Scientist: The site on this target features a tryptophan on a loop beside a β-strand. The protein is UPF0102 protein B6D55_00125, from unclassified Candidatus Omnitrophota, possibly just one domain of it.

Its sequence is: MNKGRVYEEKASQFLSLKGYKILERNFFSSAGEIDIIAQDKRDLVFVEVKERKNTFYSPYEAVERNKRRKIIQTAKYYLLRRKIKNTPLRFDVVSITEGKNWRVYELIKDAFSVDE

The starting design, a 94-residue minibinder, is: MLISEDVLKLSADDLKKFFKDRKDEINKEFGVDLTDDIIDKVVDLILKARKKNGPNIPLSAIVIALVEAGGYPPGKRFDKVTKIDGKEISVYVD

This is the structural model for those sequences.
């Protein structure tokens, strides 16, 4: 089983609990991949899912600049392919940390924007 | 946020004092019931993380330290929404 897909499934379930409507998973372009595409109220949301294996070594989660560019380019391709216009966009990050008897999710809404 | 980056850079003794002095505020913010024993465990976990990776400890790592130290009853779920630098951050324990 692909380990990244397990965490994307868990993130999808968590986002649904938070009121997101999951539209697509693992959307690919030549520039990269978007893990989850969802609707949160009026916003079309592109979600990056991160697994953290060590709870106390990770800084406050930011998406690295080159990864941000790839996500943004893939999101633009998605908009073109689905003929989506004039909808509010958002880029979120979900981090998942697992312990023996617990799992902690961290959702950062609007973690970065096109202009950042 | 109550537990800021500057707080997380404090010495072991000062960090324990901060938790003890602000216990009621921390209990309210995180939905826990801190005892001196739990505070000692949480601080030890924070110091271990800081020793290995530096002082930048995210909110989720603090929540994980509380879970491991026994600040939450077994099976209790925690869901906290806060803002840091204008960004909404949700932390959920399952």
């Amino acid at each position: 089983m692909n380990k990244g897909r397990v965490y994307e499934e868990k993130a999808s379930q968590f986002l649904s609990l938070k009121g997101y409507k999951i539209l697509e998973r693992n959307f690919f372009s030549s520039a990269g991949e978007i893990d989850i595409i969802a609707q949160d109220k009026r916003d079309l949301v592109f979600v990056e899912v991160k697994e953290r294996k060590n709870t106390f070594y990770s800084p406050y989660e930011a998406v690295e600049r080159n990864k941000r560019r790839k996500i943004i380019q893939t999101a633009k391709y998605y908009l073109l392919r689905r003929k989506i216009k004039n909808t509010p966009l958002r880029f979120d990050v979900v981090s998942i940390t697992e312990g023996k008897n617990w799992r902690v999710y961290e959702l950062i809404k609007d973690a970065f924007s096109v202009d950042e | 946020m109550l537990i800021s980056e500057d707080v997380l850079k404090l010495s072991a003794d000062d960090l324990k004092k901060f938790f003890k002095d602000r216990k009621d505020e921390i209990n309210k913010e995180f939905g826990v019931d801190l005892t001196d024993d739990i505070i000692d465990k949480v601080v030890d976990l924070i110091l271990k993380a800081r020793k290995k990776n530096g002082p930048n400890i995210p909110l989720s790592a603090i929540v994980i330290a509380l879970v491991e130290a026994g600040g939450y009853p077994p099976g209790k779920r925690f869901d906290k929404v806060t803002k840091i630098d204008g960004k909404e951050i949700s932390v959920y324990v399952d």

How do they meet?

Colleague: Every structure and outcome here is a computed prediction, with nothing measured. The binder's fourth helix lies against that tryptophan, Trp102, and the target's Phe56 and Val104. Its second strand pairs with the target's backbone from Arg103 to Lys109.

Scientist: In that strand, the binder's Glu88 makes a backbone hydrogen bond, a salt bridge and packing contact with the target's Lys109. Does E88D retain, exceed or fall short of the starting binding?

Colleague: It is predicted to exceed it by far, and becomes the reference, our best design so far. The pose shifts: Asp88 pairs with the backbone of the target's Leu107, while the binder's Val63 gains target Val104 and its Lys87 gains target Tyr60 and Ile108. The shorter side chain may allow a better overall seating.

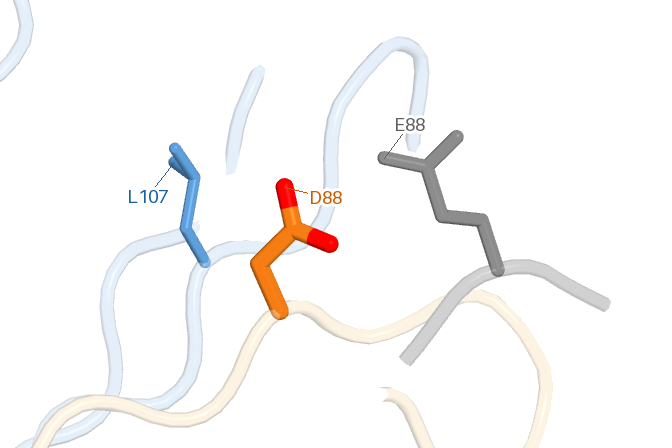
E88D near target Leu107, with the old binder laid onto the new pose, the old side chain gray, the new one orange and target residues blue. Each close-up shows one of several predicted models, with close polar atoms joined by dashes; a bond that most other predictions lack is treated as absent in the text.

Scientist: The binder's Asp85 sits in a loop, with no steady target contact. Is D85G bad news for binding?

Colleague: Yes, very bad news in the prediction. Glycine makes no steady contact either, and the binder's Tyr92 loses the target's Leu17. The contacts hardly explain so large a loss; perhaps glycine loosens the loop.

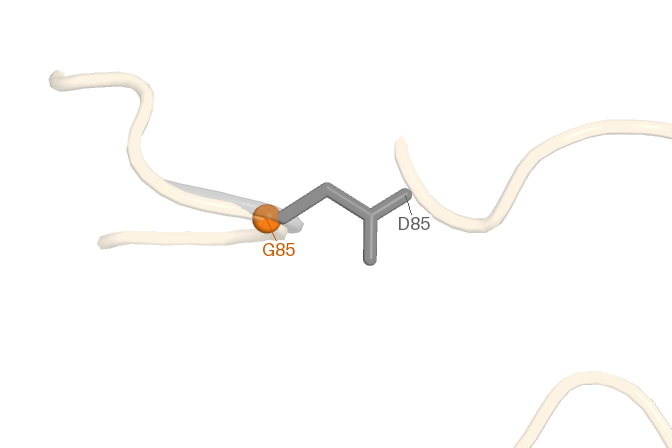
D85G, with no target residue close enough to draw.

Scientist: The binder's Lys80, in the first strand, grazes target Lys18, and its Lys87, in the second, rests on target Tyr60 and Ile108. What is the net effect of K80F/K87M?

Colleague: A net loss in predicted binding. Phe80 finds no steady partner, and Met87 keeps only Ile108. The binder's Asp88 gains a salt bridge to Lys18, but its Tyr92 leaves target Phe14. The lost packing may matter, though neither replacement can be singled out.

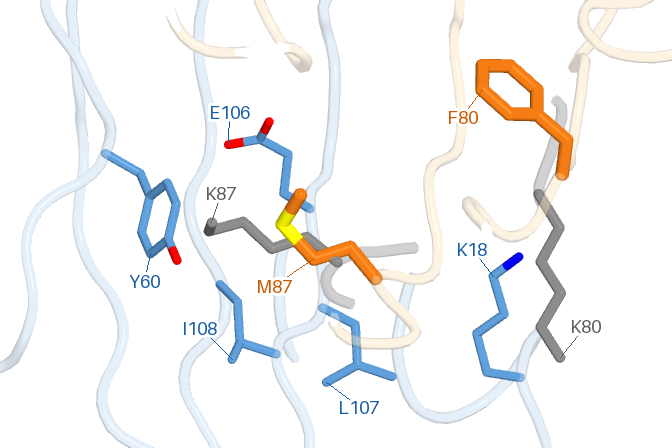
K80F/K87M with target Lys18, Tyr60, Glu106, Leu107 and Ile108.

Scientist: The binder's Val67, in the fourth helix, packs against Trp102. Its Tyr92, in the second strand, covers target Phe14, Leu17 and Tyr105 and pairs with the backbone of Arg103. Is V67L/Y92R better, worse or equivalent?

Colleague: Far worse, as modelled. Leu67 still meets Trp102. Arg92 keeps the backbone bond but gives up the hydrophobic patch and puts positive charge near Arg103. That seems the likelier cause, although the replacements come together.

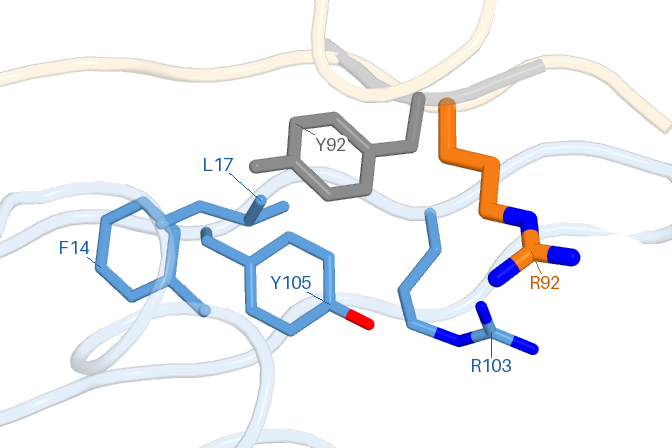
Y92R with target Phe14, Leu17, Arg103 and Tyr105.

Scientist: Also in the fourth helix, Ile64 nestles among the target's Thr55, Phe56, Thr97, Trp102 and Val104. Does I64H improve or worsen binding?

Colleague: It is expected to worsen it. His64 gains a hydrogen bond to target Glu106 but loses Thr55 and Trp102. A flat, polar ring probably fills this largely hydrophobic hollow less well than branched isoleucine.

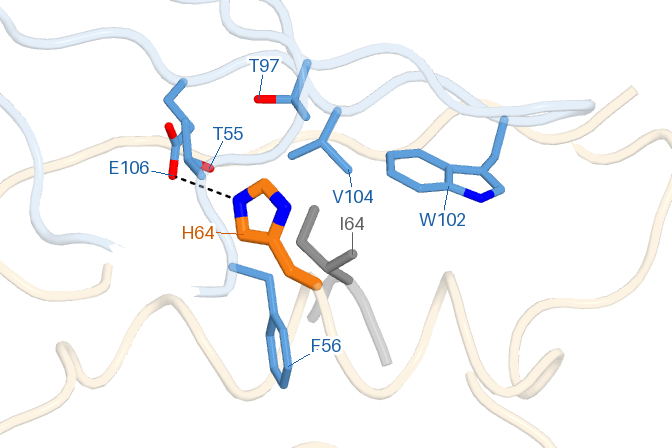
I64H with target Thr55, Phe56, Thr97, Trp102, Val104 and Glu106.

Scientist: One turn along, the binder's Glu68 lies against Trp102. Does E68Y match, exceed or fall short of the reference?

Colleague: Its predicted binding falls far short. Tyr68 still touches Trp102, but the binder's Val63 loses target Val104 and its Ile64 loses target Thr97. The bulky ring may nudge the helix out of place.

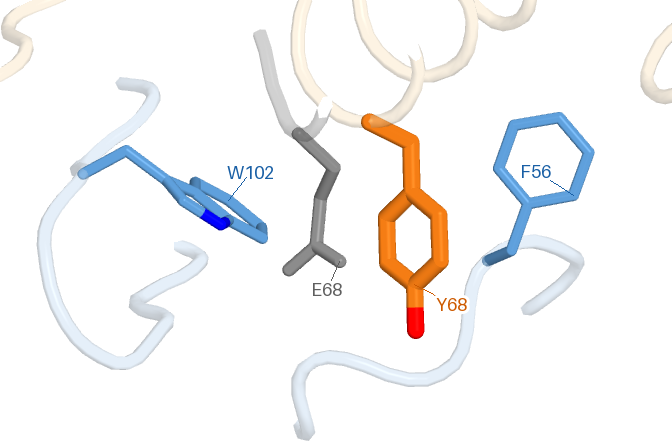
E68Y with target Phe56 and Trp102.

Scientist: Leu45, in the binder's third helix, contacts target Phe56, and Val67 contacts Trp102. Is L45M/V67N bad news?

Colleague: Yes, the predicted loss is large. Met45 has no steady contact, Asn67 only brushes Trp102, and the pose shifts. Packing on both aromatic rings thins at once, so either replacement could be responsible.

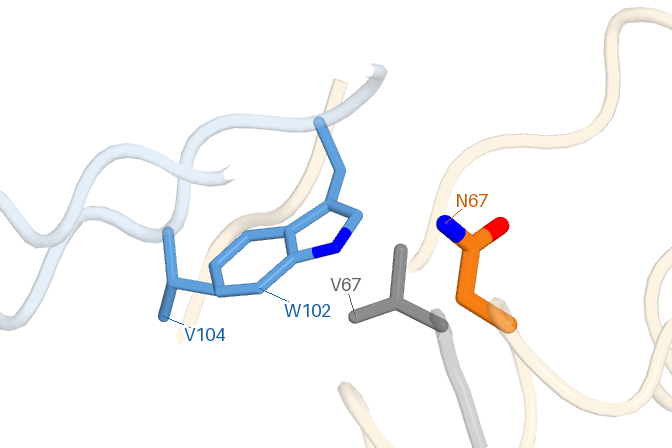
V67N with target Trp102 and Val104.

Scientist: Ala65, in the binder's fourth helix, just reaches target Phe56. What is the net effect of A65R?

Colleague: A large loss in computed binding. Arg65 merely skims target Thr55 and Phe56. The binder's Lys52 gains Phe56, but its Leu45 loses that ring and its Val63 loses target Val104. There may be too little room for a long side chain.

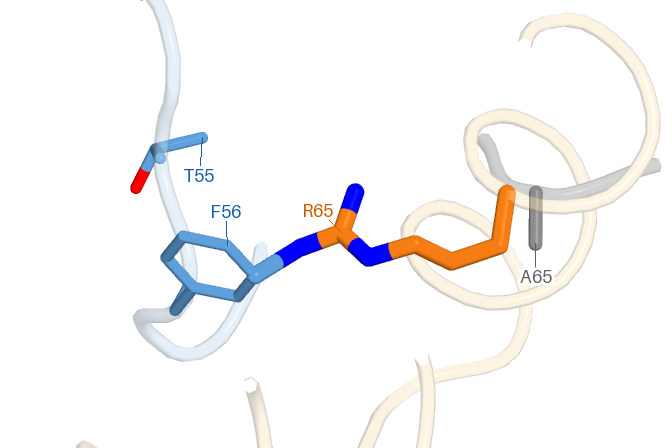
A65R with target Thr55 and Phe56.

Scientist: Take the same alanine at the edge of Phe56. Is A65Q better, worse or equivalent?

Colleague: Far worse in the prediction. Gln65 scarcely meets Phe56, while the binder's Val63 again loses Val104 and its Asp94 loses target Asn101. Glutamine is neutral, which suggests that size matters here more than charge.

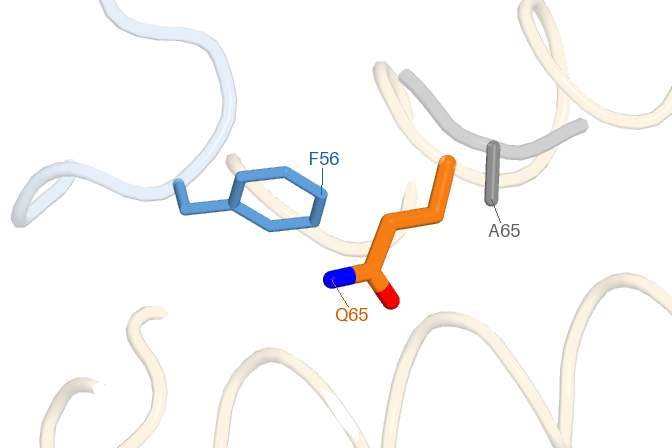
A65Q with target Phe56.

Scientist: Return to the binder's Ile64, in its hollow, and Val67, on Trp102. Does I64H/V67A improve or worsen binding?

Colleague: It worsens predicted binding, as I64H does alone. His64 touches target Tyr57, Thr97 and Val104, without Phe56 or Trp102, while Ala67 still reaches Trp102. The histidine is probably enough to explain the loss.

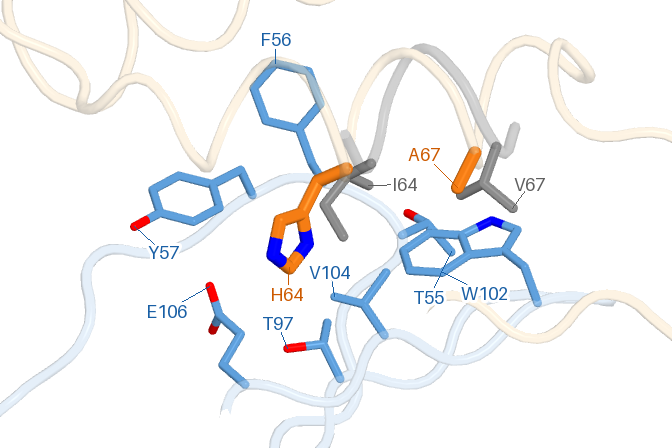
I64H/V67A with target Thr55, Phe56, Tyr57, Thr97, Trp102, Val104 and Glu106.

Scientist: In the same helix, Ala61 rests on target Phe56 and Ala65 grazes it. Does A61Y/A65L retain, exceed or fall short of the reference's binding?

Colleague: It is predicted to fall far short. Tyr61 hydrogen-bonds to the Phe56 backbone, but Leu65 has no steady contact and the binder's Leu45 loses Phe56. Crowding would fit the other replacements at position 65, though the tyrosine may contribute.

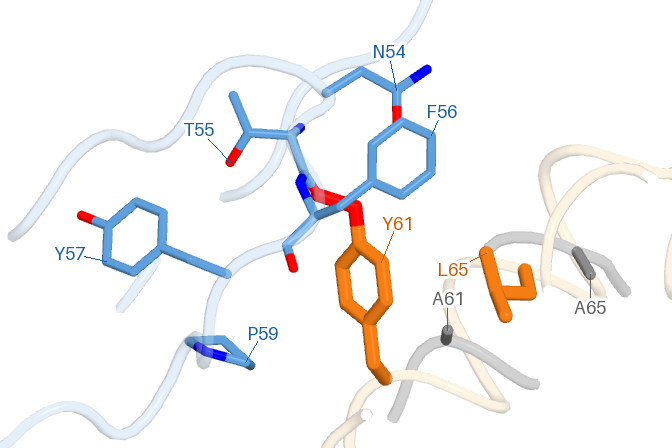
A61Y/A65L with target Asn54, Thr55, Phe56, Tyr57 and Pro59.

Scientist: Pro58, in a binder loop, lightly touches target Phe56, Tyr57 and Ser58. Asp79, in the first strand, lightly touches target Phe14 and Lys18. Is P58V/D79Y bad news?

Colleague: Yes, predicted binding drops sharply. Val58 packs against target Ser58 and Pro59, and Tyr79 against target Leu17, but the binder's Tyr92 loses both Phe14 and Leu17. The new ring may compete with Tyr92, or the loop may need proline's rigidity.

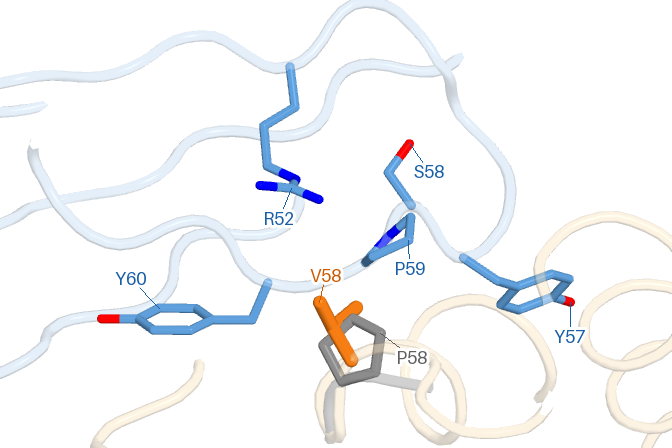
P58V with target Arg52, Tyr57, Ser58, Pro59 and Tyr60, the old binder laid onto the new pose.

Scientist: Val63, in the binder's fourth helix, sits against target Val104. What is the net effect of V63A?

Colleague: A large predicted loss. Ala63 has no steady contact, and the binder's Asp94 loses its salt bridge to target Arg103. Alanine seems too short to span the gap.

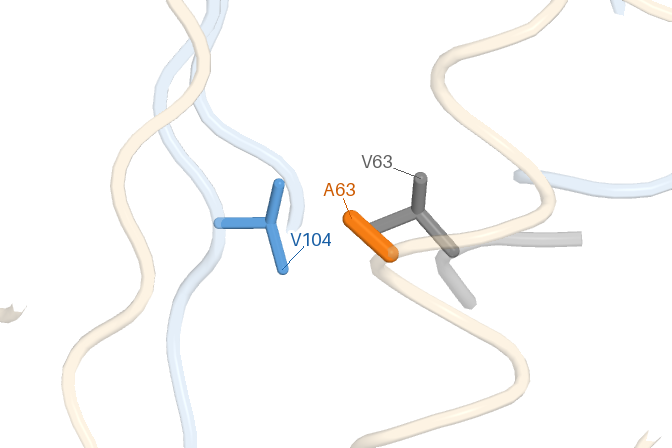
V63A with target Val104.

Scientist: The binder's Ala65 borders Phe56, and its Val67 leans on Trp102. Is A65V/V67P better, worse or equivalent?

Colleague: Far worse by prediction, with no reliable pose from which to read contacts. Proline lacks the backbone NH that a helix needs, and valine adds bulk at position 65, so either could disrupt this helix.

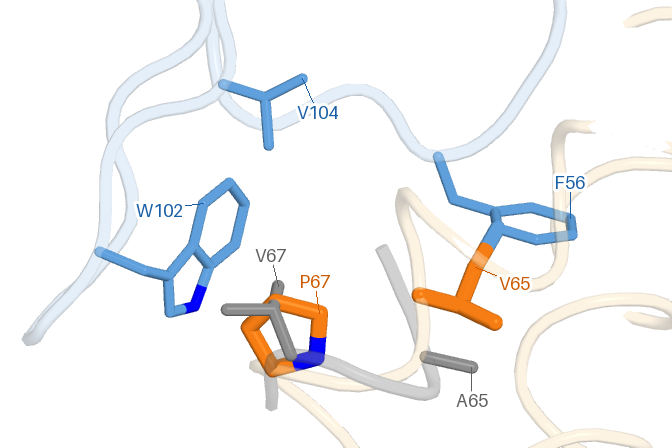
A65V/V67P with target Phe56, Trp102 and Val104.

Scientist: Again Val67 is on Trp102, and Asp79 at the fringe of target Phe14 and Lys18. Does V67A/D79L improve or worsen binding?

Colleague: It improves predicted binding and becomes the reference, keeping E88D. Ala67 holds Trp102, while Leu79 only skims Lys18. The pose shifts: the binder's Ser60 hydrogen-bonds to target Glu106, and its Asn53 to the backbone of target Tyr57. A smaller side chain may let the helix settle, but neither replacement is isolated.

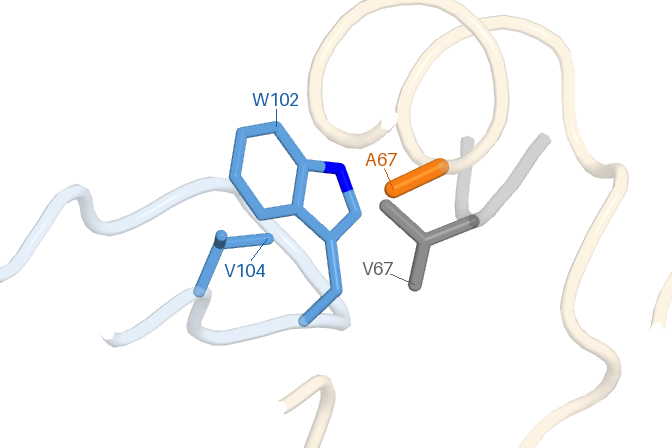
V67A with target Trp102 and Val104.

Scientist: That Asn53, in the third helix, has its bond to Tyr57 and also touches target Pro59. Does N53H retain, exceed or fall short of the new reference's binding?

Colleague: It falls far short in the model. His53 keeps both contacts and adds packing on Tyr57, so local contacts do not explain the loss. The pose shifts, however, and the binder's Asp88 switches from target Lys109 to Leu107. Perhaps the larger ring unseats this arrangement.

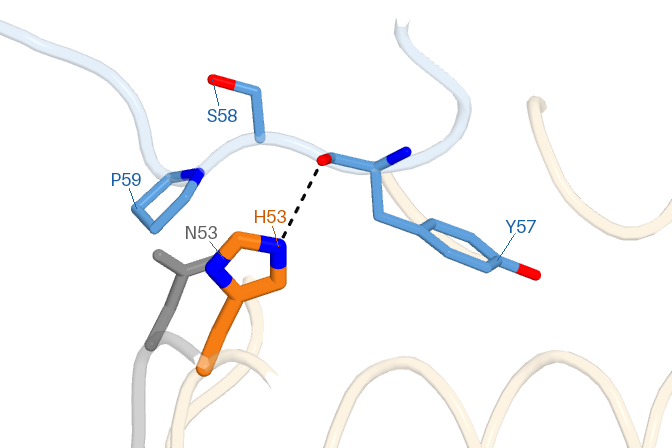
N53H with target Tyr57, Ser58 and Pro59.

Scientist: The binder's Glu68 now packs against Phe56 and Trp102, and hydrogen-bonds to the tryptophan. Is E68D bad news?

Colleague: Neither good nor bad: predicted binding is about the same, and the reference stays. Asp68 keeps only the packing on Trp102. The hydrogen bond therefore seems dispensable, and a shorter acid appears to fit where tyrosine does not.

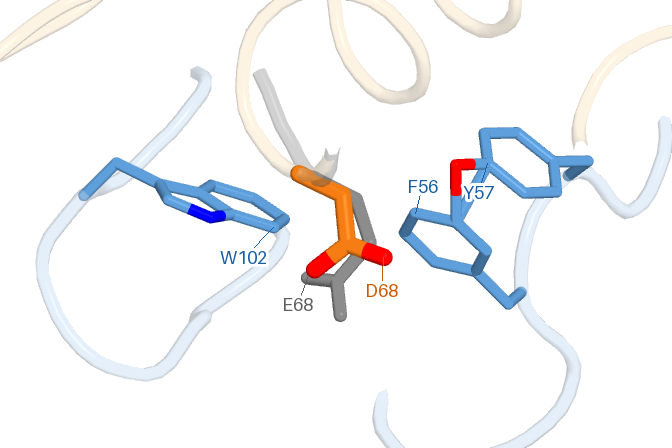
E68D with target Phe56, Tyr57 and Trp102.

Scientist: The binder's Leu79 grazes target Lys18. Its Tyr92 covers target Phe14, Leu17 and Tyr105, pairing with the Tyr105 backbone. What is the net effect of L79Q/Y92H?

Colleague: A large loss in expected binding. The pose shifts, Gln79 has no steady contact, and His92 leaves the patch to pack and hydrogen-bond with target Arg103. As with Y92R, losing that hydrophobic cover is a plausible cause, but a second replacement again clouds it.

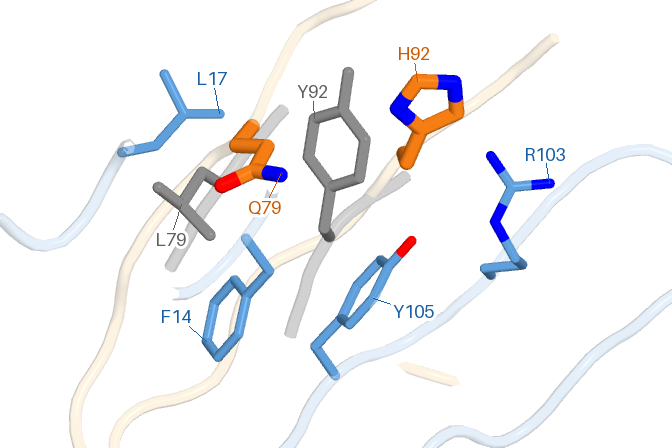
L79Q/Y92H with target Phe14, Leu17, Arg103 and Tyr105, the old binder laid onto the new pose.

Scientist: Which design is best overall?

Colleague: The one carrying V67A/D79L/E88D. It is predicted to bind far better than the start, with a confidently modelled interface.

Its sequence is: MLISEDVLKLSADDLKKFFKDRKDEINKEFGVDLTDDIIDKVVDLILKARKKNGPNIPLSAIVIALAEAGGYPPGKRFLKVTKIDGKDISVYVD

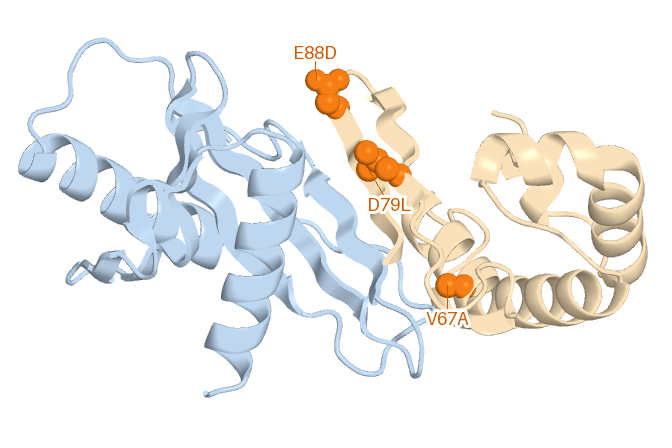
The whole final complex, with the target pale blue, the binder pale orange and side chains that differ from the start as orange spheres.

Scientist: So what does this target want from a binder?

Colleague: The predictions favor a close-fitting helix beside a paired strand. On the binder's helix, they favor branched hydrophobic residues: Val63 against target Val104, and Ile64 among target Phe56, Thr97, Trp102 and Val104. Alanine suits position 65 and suffices at 67, while either acid serves at 68. Nearby, the binder's Leu45 covers Phe56, its Asn53 bonds to the target's Tyr57 backbone, and its Ser60 to target Glu106.

On the strand, they favor aspartate over glutamate at 88, backbone pairing with target Arg103, Tyr105, Leu107 and Lys109, and probably tyrosine at 92 over target Phe14, Leu17 and Tyr105.

They disfavor enlarging binder position 65, shrinking 63, histidine at 53 or 64, tyrosine at 68 and glycine at 85. Proline within the helix and positive charge beside target Arg103 also look risky, though each appears only in a double variant.